The target was a class I SAM-dependent methyltransferase from Halobacillus.

Target sequence: MKKEKLIKKYDSHVELHSKQHPTIEQWRERLLDGVQGNVLESGVGTGANFPYYERDIRLTGVDFSPKMIERAREEAEGLGIEANLFVEDIEEVELEPNQFDYVVSTLTLCSYPNPVEVLNRFAEWCKDDGEVLLLEHGRSTKPSIGTIQKWVDPVFHQIAGCHSDHMTLDLIKESNLTVTKAESHWSGIFHLVWARPRA

Starting minibinder: SKEARDQAEKLLEMAQNPNLDDDDLGVIYMGALTFALTVGEDLADEVDDEMYEKLINQPYLRLGFEMAVHFYEMGEARN

Folding the sequences together gives this model.
Amino acid sequence: MKKEKLIKKYDSHVELHSKQHPTIEQWRERLLDGVQGNVLESGVGTGANFPYYERDIRLTGVDFSPKMIERAREEAEGLGIEANLFVEDIEEVELEPNQFDYVVSTLTLCSYPNPVEVLNRFAEWCKDDGEVLLLEHGRSTKPSIGTIQKWVDPVFHQIAGCHSDHMTLDLIKESNLTVTKAESHWSGIFHLVWARPRA
Amino acid sequence: SKEARDQAEKLLEMAQNPNLDDDDLGVIYMGALTFALTVGEDLADEVDDEMYEKLINQPYLRLGFEMAVHFYEMGEARN
Repeated sequence: MKKEKLIKKYDSHVELHSKQHPTIEQWRERLLDGVQGNVLESGVGTGANFPYYERDIRLTGVDFSPKMIERAREEAEGLGIEANLFVEDIEEVELEPNQFDYVVSTLTLCSYPNPVEVLNRFAEWCKDDGEVLLLEHGRSTKPSIGTIQKWVDPVFHQIAGCHSDHMTLDLIKESNLTVTKAESHWSGIFHLVWARPRA
Repeated sequence: SKEARDQAEKLLEMAQNPNLDDDDLGVIYMGALTFALTVGEDLADEVDDEMYEKLINQPYLRLGFEMAVHFYEMGEARN
């Protein structure tokens, strides 16, 4: 009920304007430019990334939610993307190591109880010459924003089941990934990260 | 509510500033996100229809609202 009311009224008015400014979609397009081959996406959600993939990729997608996977299958079908989508917990799923050309995760890291361990699993599944691509939000570098994020995080966690105050780049650096390129936006609230499995 | 309408007016005033920089966008985003998460589905009822339309048509506030929906969906997926 809450979600439907907010989405319905929001979608009808703002779809017309969102593409004129830097947005999540522009960031998705930049991050995912050139993604092809065997692709794993963790936390596919409703398939918001799918429009930005080459149509001839072979997508393996994982999400904990059956509802999300159902919507993602509809999106993949509508775009003509070959997708193998699973309802699984990314912390429990078993996949062959050194398998994927790309591992993609966007706006999901905050929801994992053990984010460094999840990142290490991405590194294991990614080919040695592959890439891990991340679009994540985190704690701002501006103190006033960071204080607001810390103050509201308990409510944020109650509603969304994740944390708004992660030090996202530090978490990635603690993992078995090597960051090759990073962009930070809006004083460190959003990060685009290109990484490779650590040698 | 008066509190919600006052907060909405503050967000609109901040977002209409012609000299916004990257830090300002972060503040505006967090304000909009927090507002949407705390008010939730009652946003349209807590402000009037005219204010609601102004909020959702402001591009910088819109992104905060889009992220609120994203995080709400994540919470529902976790049960």

All structures and binding effects described here were computed, and none was measured.

## Mutant 1: Y60R

With Y60R, predicted binding was unchanged from the baseline, which at this point was the starting design. The binder's Tyr60, in a loop, only grazed target His21, whereas arginine rested against it. That closer contact brought no evident benefit, and the tyrosine stayed.

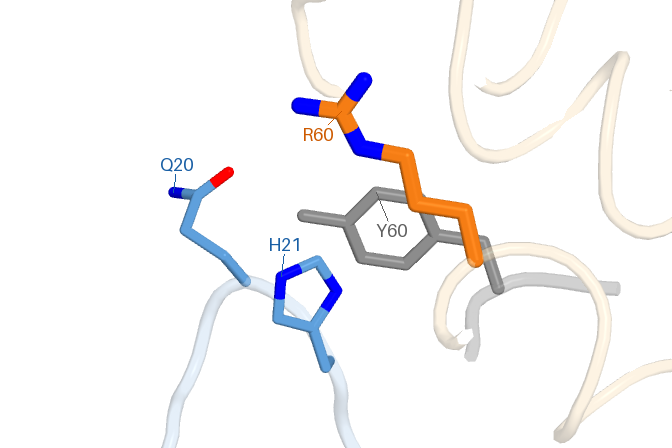
Y60R beside target Gln20 and His21, with the old side chain in gray, the new one in orange and target residues in blue. Each close-up shows one of several predicted models, with close polar atoms joined by dashes; the text counts only contacts that most of the models share.

## Mutant 2: R62K, L63E, E73P

Together, R62K, L63E and E73P were predicted to strongly disfavor complex formation. All three lay in the binder's helix 4, where Arg62 had contacted target Tyr10, Leu63 had packed against target Ile24 and Trp186, and Glu73 had met target Lys3. The mutant could not be placed reliably on the target and was dropped. A charge in a hydrophobic contact and a proline within a helix were both plausible causes, but neither was tested alone.

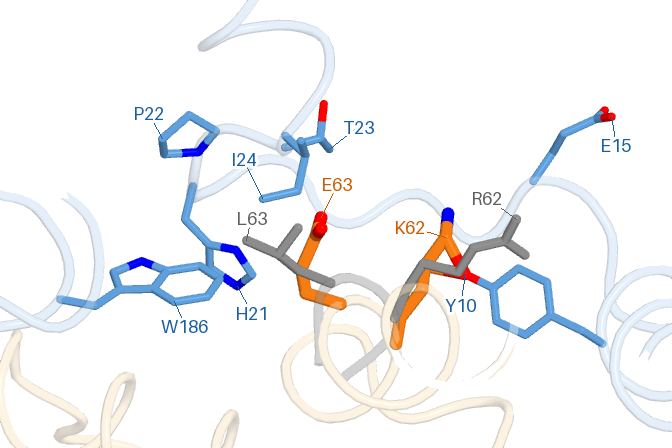
L63E and R62K, with target residues including Tyr10, His21, Ile24 and Trp186.

## Mutant 3: D24E

For D24E, modelled binding stayed about level with the baseline. Neither aspartate nor the longer glutamate made a lasting target contact from this spot on helix 2, and the edit was not kept.

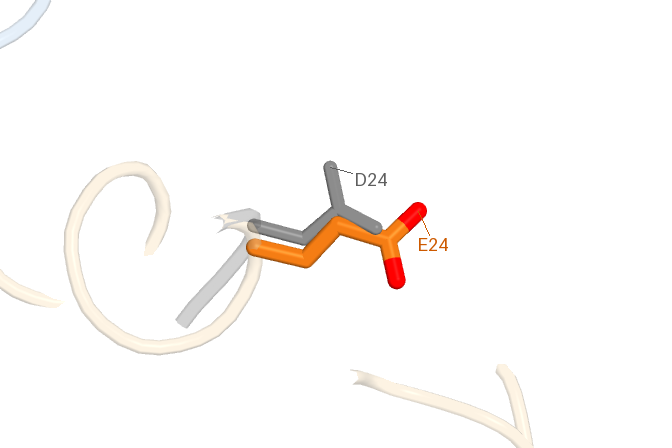
D24E, with no target residue near enough to be drawn.

## Mutant 4: D48Y

D48Y gave a binder predicted to be much tighter than the baseline. Asp48, on helix 3, had made no stable contact. Tyrosine packed against target Tyr10 and His13 and hydrogen-bonded to the histidine, so a large ring with a polar tip appeared well suited to this aromatic patch.

The binder also shifted on the target. Its helix 1 came into play, with Glu3 and Gln7 against target Val155 and Leu11 against target Val152, while its Asp22 let go of target Trp186 and Ser187. This mutant became the baseline.

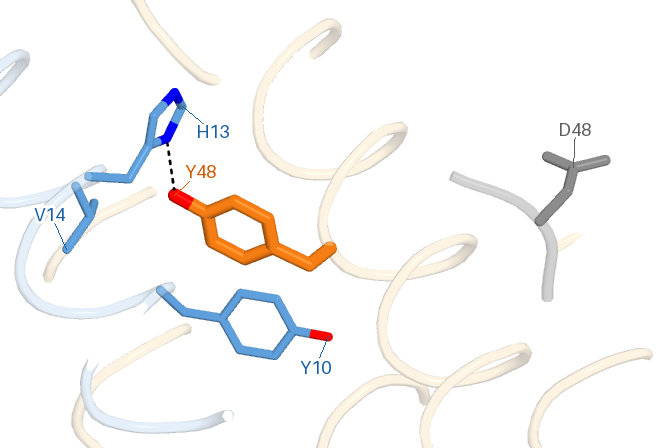
D48Y near target Tyr10, His13 and Val14, with the old binder laid onto the new pose.

## Mutant 5: V27Y, T38S, D45E

Against the baseline, V27Y, T38S and D45E were predicted to make a better binder. On helix 2, Val27 had touched target Ile145 and Trp186. Tyrosine kept Ile145 and traded Trp186 for Ile148, Gln149 and Ile189, spreading over a largely hydrophobic surface. Ser38 lay against target Ile159, as threonine had.

On helix 3, Glu45 gave up the aspartate's hydrogen bonds to target Tyr10 but formed salt bridges with both Lys5 and Lys9 of the target, where aspartate had reached only Lys9. The gain could not be assigned to one edit, and all three were carried forward.

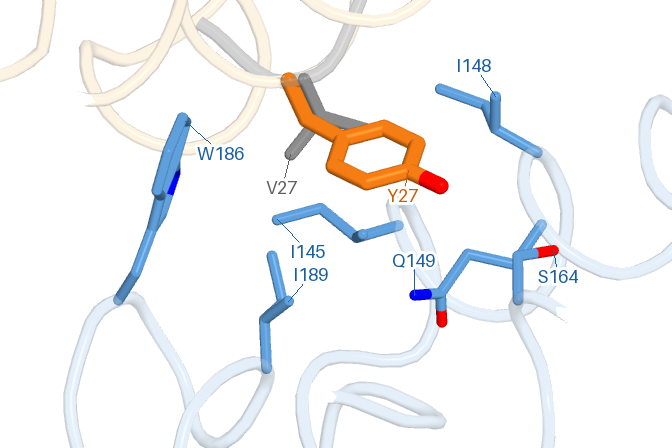
V27Y among target residues including Ile145, Ile148, Gln149, Trp186 and Ile189.

## Mutant 6: D24E, G31I

My read on D24E with G31I was a probable gain in predicted affinity. In the current pose, the binder's Asp24 had a salt bridge to target Lys142 and a hydrogen bond to target Ser144. Glutamate kept the hydrogen bond and replaced the salt bridge with packing against Lys142 and Ile145.

Further along helix 2, Gly31 had offered no steady contact, while isoleucine reached target Val152 and Phe156. Filling that hydrophobic gap seemed the likelier source of the gain, since D24E alone had been neutral, though that was before the pose shifted. Both edits entered the baseline.

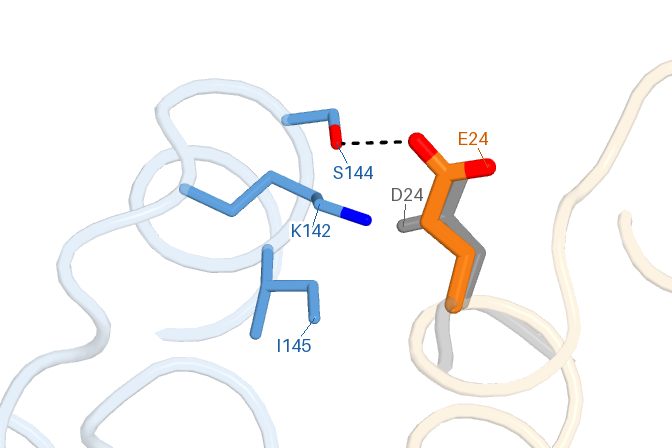
D24E beside target Lys142, Ser144 and Ile145.

## Mutant 7: D23L

With D23L, predicted binding weakened relative to the baseline. Asp23, early in helix 2, had contacted target Trp186 and hydrogen-bonded to target Ser187. Leucine held on to Trp186 but lost Ser187, having no polar group to offer the serine hydroxyl. That probably contributed to the loss, and the aspartate was retained.

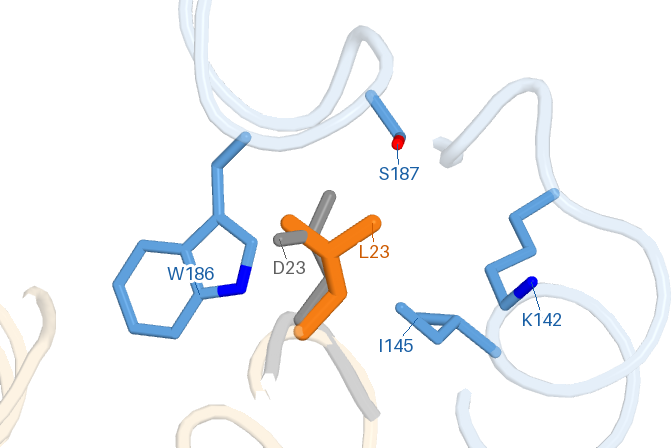
D23L with target Lys142, Ile145, Trp186 and Ser187.

## Mutant 8: I31W

I31W was predicted to disfavor complex formation. Tryptophan kept the isoleucine's contacts with target Val152 and Phe156 and added Ser164. Elsewhere some contacts appeared, but the binder's Gln7 lost its hydrogen bond to target Trp151 and its Ser38 left target Ile159. I inferred that the indole was too bulky and disturbed the surrounding fit. Isoleucine stayed.

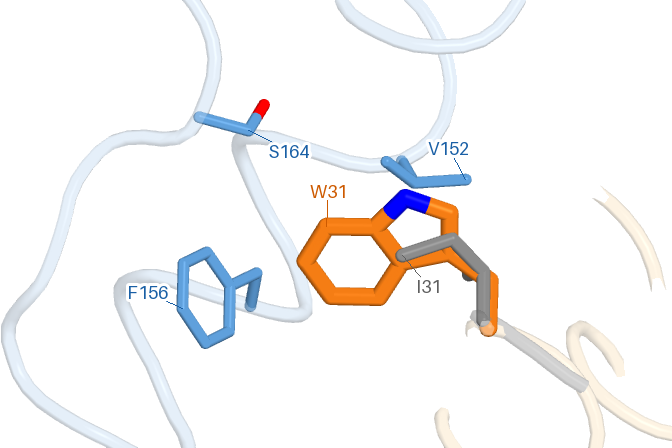
I31W against target Val152, Phe156 and Ser164.

## Mutant 9: E41D, R62D

For E41D with R62D, computed binding remained much as in the baseline. Shortening Glu41 on helix 3 left only a glancing contact with target Lys2. The binder's Arg62 had reached target Tyr10, Val14, Lys19, His21 and Thr23, whereas aspartate bonded only to Thr23. New contacts elsewhere, including a salt bridge from binder Asp23 to target Lys142, may have compensated. Neither edit was kept.

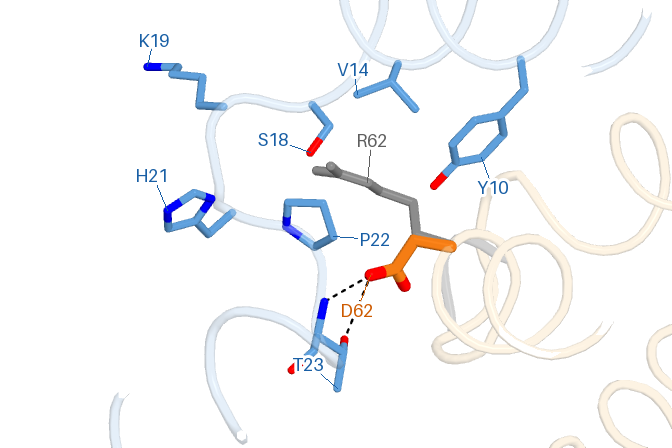
R62D with target residues including Tyr10, Val14, Lys19, His21 and Thr23.

## Mutant 10: E73D

E73D gave a binder predicted to be about as tight as the baseline. The shorter acid on helix 4 lost its packing against target Lys3 but preserved the salt bridge, so the extra methylene seemed to matter little. Glutamate remained in place.

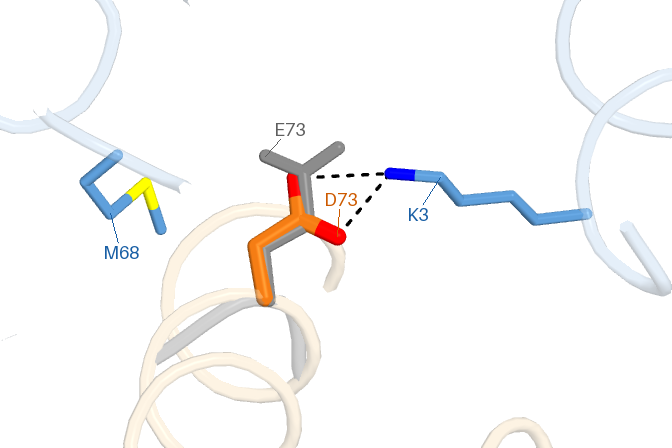
E73D near target Lys3 and Met68.

## Mutant 11: Y60R, R62D

Against the baseline, Y60R and R62D were predicted to leave binding essentially unchanged. The binder's Tyr60 now lay against target Trp186, and arginine did the same. Asp62 kept a hydrogen bond to target Tyr10 and packing against His21 but shed the arginine's other contacts. With charge reversal tolerated again, Arg62 looked less important than its reach suggested. The baseline stood.

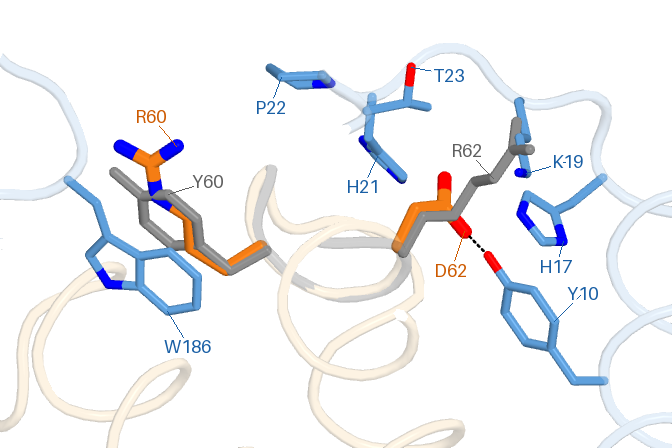
R62D and Y60R, with target residues including Tyr10, His21, Thr23 and Trp186.

## Mutant 12: M30L, Y52N, R78E

I read M30L, Y52N and R78E as making no real difference to predicted affinity. Leu30, on helix 2, packed against target Trp186 as methionine had. On helix 3, Asn52 exchanged the tyrosine's packing on target His13 and His17 for a hydrogen bond to His13. Near the binder's C-terminus, Glu78 kept the arginine's contact with target Gly161 and added Phe64. Each site thus still had a partner, but no edit was adopted.

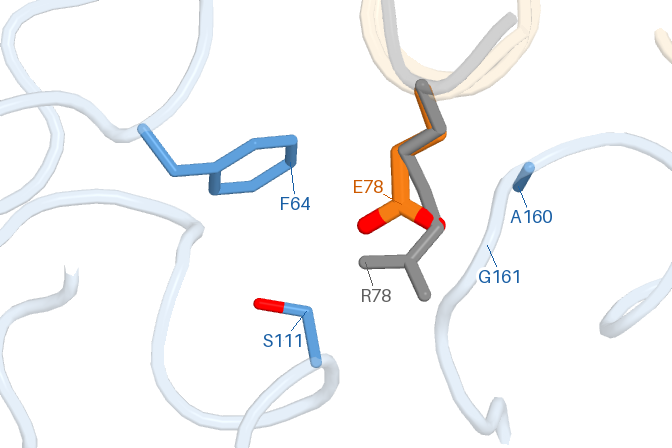
R78E near target Phe64, Ser111, Ala160 and Gly161.

## Mutant 13: Y48D

With Y48D, predicted binding fell far below the baseline. The binder's Tyr48 had been nestled among target Leu6, Lys9, Tyr10 and His13, with a hydrogen bond to the histidine, and aspartate held none of these. The pose shifted again: binder Asp22 returned to target Trp186 and Ser187, and binder Gln7 left target Trp151 and Val155. This mirror image of mutant 4 suggested that the tyrosine set the seating of the whole binder, and it was retained.

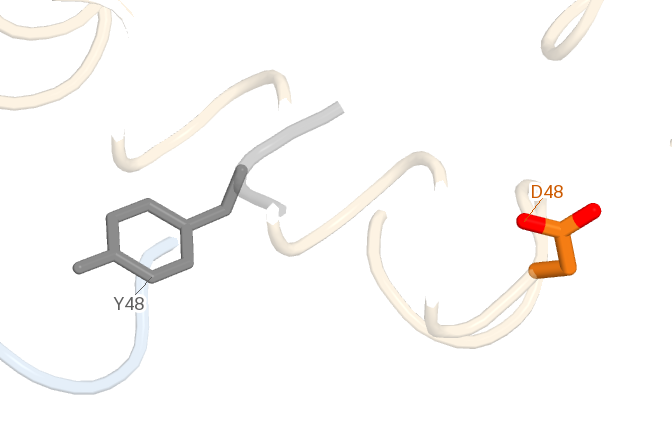
Y48D, with the old binder laid onto the new pose and no target residue near enough to be drawn.

## Mutant 14: Y52E, G64A, R78K

Y52E, G64A and R78K were predicted to have little effect on complex formation. Glu52 lost the tyrosine's contact with target His17 but packed against and hydrogen-bonded to target His13. The binder's Tyr48 lost hold of that histidine, so the glutamate may simply have taken over the role. On helix 4, Ala64 only brushed target Trp186, as glycine had. Lys78 touched target Phe64 and Gly161 just as glutamate had, suggesting that charge mattered little there. None was carried forward.

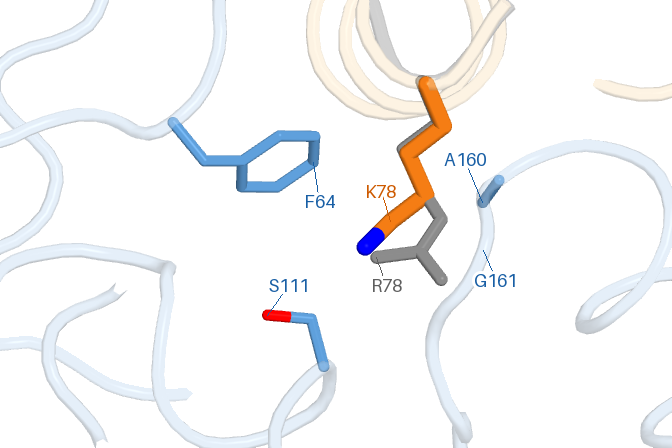
R78K near target Phe64, Ser111, Ala160 and Gly161.

## Mutant 15: T34N, I56K, Y60R

For T34N, I56K and Y60R, modelled binding held at about the baseline level. Residue 34 on helix 2 stayed marginal, with threonine skimming target Ile159 and asparagine skimming both Ile159 and Phe156. At the end of helix 3, Lys56 lost the isoleucine's packing on target His17, kept the backbone hydrogen bond to His21 and added one to Ser18. Such bonds need no particular side chain, which may explain the tolerance. Arg60 again replaced tyrosine against target Trp186, and the baseline was left as it was.

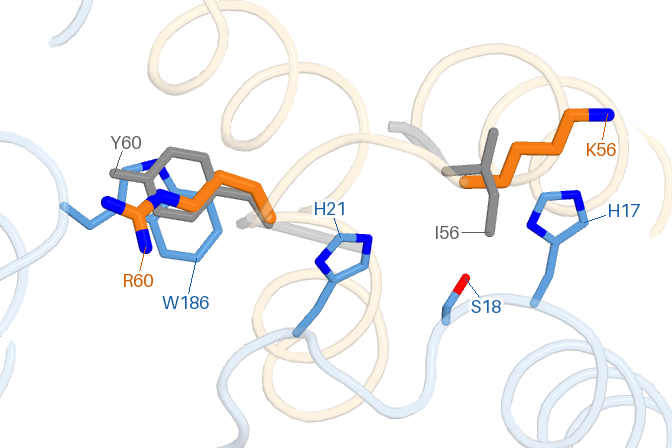
I56K and Y60R with target His17, Ser18, His21 and Trp186.

## Mutant 16: Y27I, F71K, Y72W

Y27I, F71K and Y72W gave a binder predicted to be much looser than the baseline. Ile27 kept target Ile145 and Ile189 and gained Trp186, but lost the tyrosine's contacts with Ile148 and Gln149. On helix 4, Phe71 had packed against target His137 and Phe156. Lysine kept both, adding a hydrogen bond to His137 and contact with Cys162, but placed a charge in largely nonpolar surroundings. Trp72 met target Lys3 as tyrosine had. I suspected the buried charge and the reduced coverage at position 27, although neither was isolated. The set was discarded.

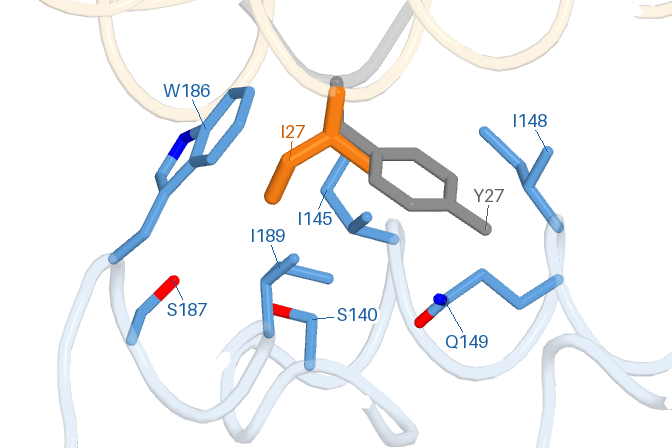
Y27I among target residues including Ile145, Ile148, Gln149, Trp186 and Ile189.

## The best design and what the target favored

The best design was mutant 6, which carried D24E, V27Y, G31I, T38S, D45E and D48Y. It was predicted to bind far better than the starting design, with a confidently modelled interface.

Final sequence: SKEARDQAEKLLEMAQNPNLDDDELGYIYMIALTFALSVGEDLAEEVYDEMYEKLINQPYLRLGFEMAVHFYEMGEARN

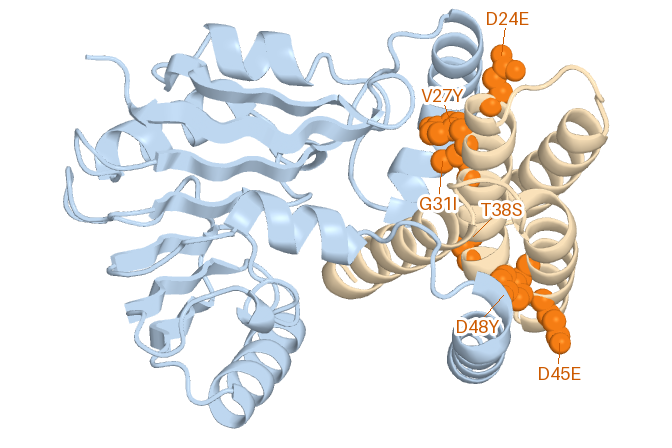
The final complex, with the target in pale blue, the binder in pale orange and side chains that differ from the start as orange spheres.

Above all, the predictions favored tyrosine at binder position 48, set among target Leu6, Lys9, Tyr10 and His13. They also favored covering the target's hydrophobic stretch from Ile145 to Ile159, with a broad ring at binder position 27 and a medium-sized aliphatic side chain at 31, although both arrived alongside other edits. The binder's Leu11 and Phe35 added to that coverage, while its Leu63, Met67 and Phe71 made nonpolar contacts from helix 4, but none of these was varied alone.

At the polar edges, the favored design had aspartate at binder position 23 for target Ser187, and acids at 45 and 73 facing target Lys5, Lys9 and Lys3. Binder positions 52, 56, 60, 62 and 78 accepted quite different side chains without predicted gain. The predictions argued against aspartate at 48, tryptophan at 31 and leucine at 23 and, less certainly, against charges at 63 or 71 and proline within helix 4.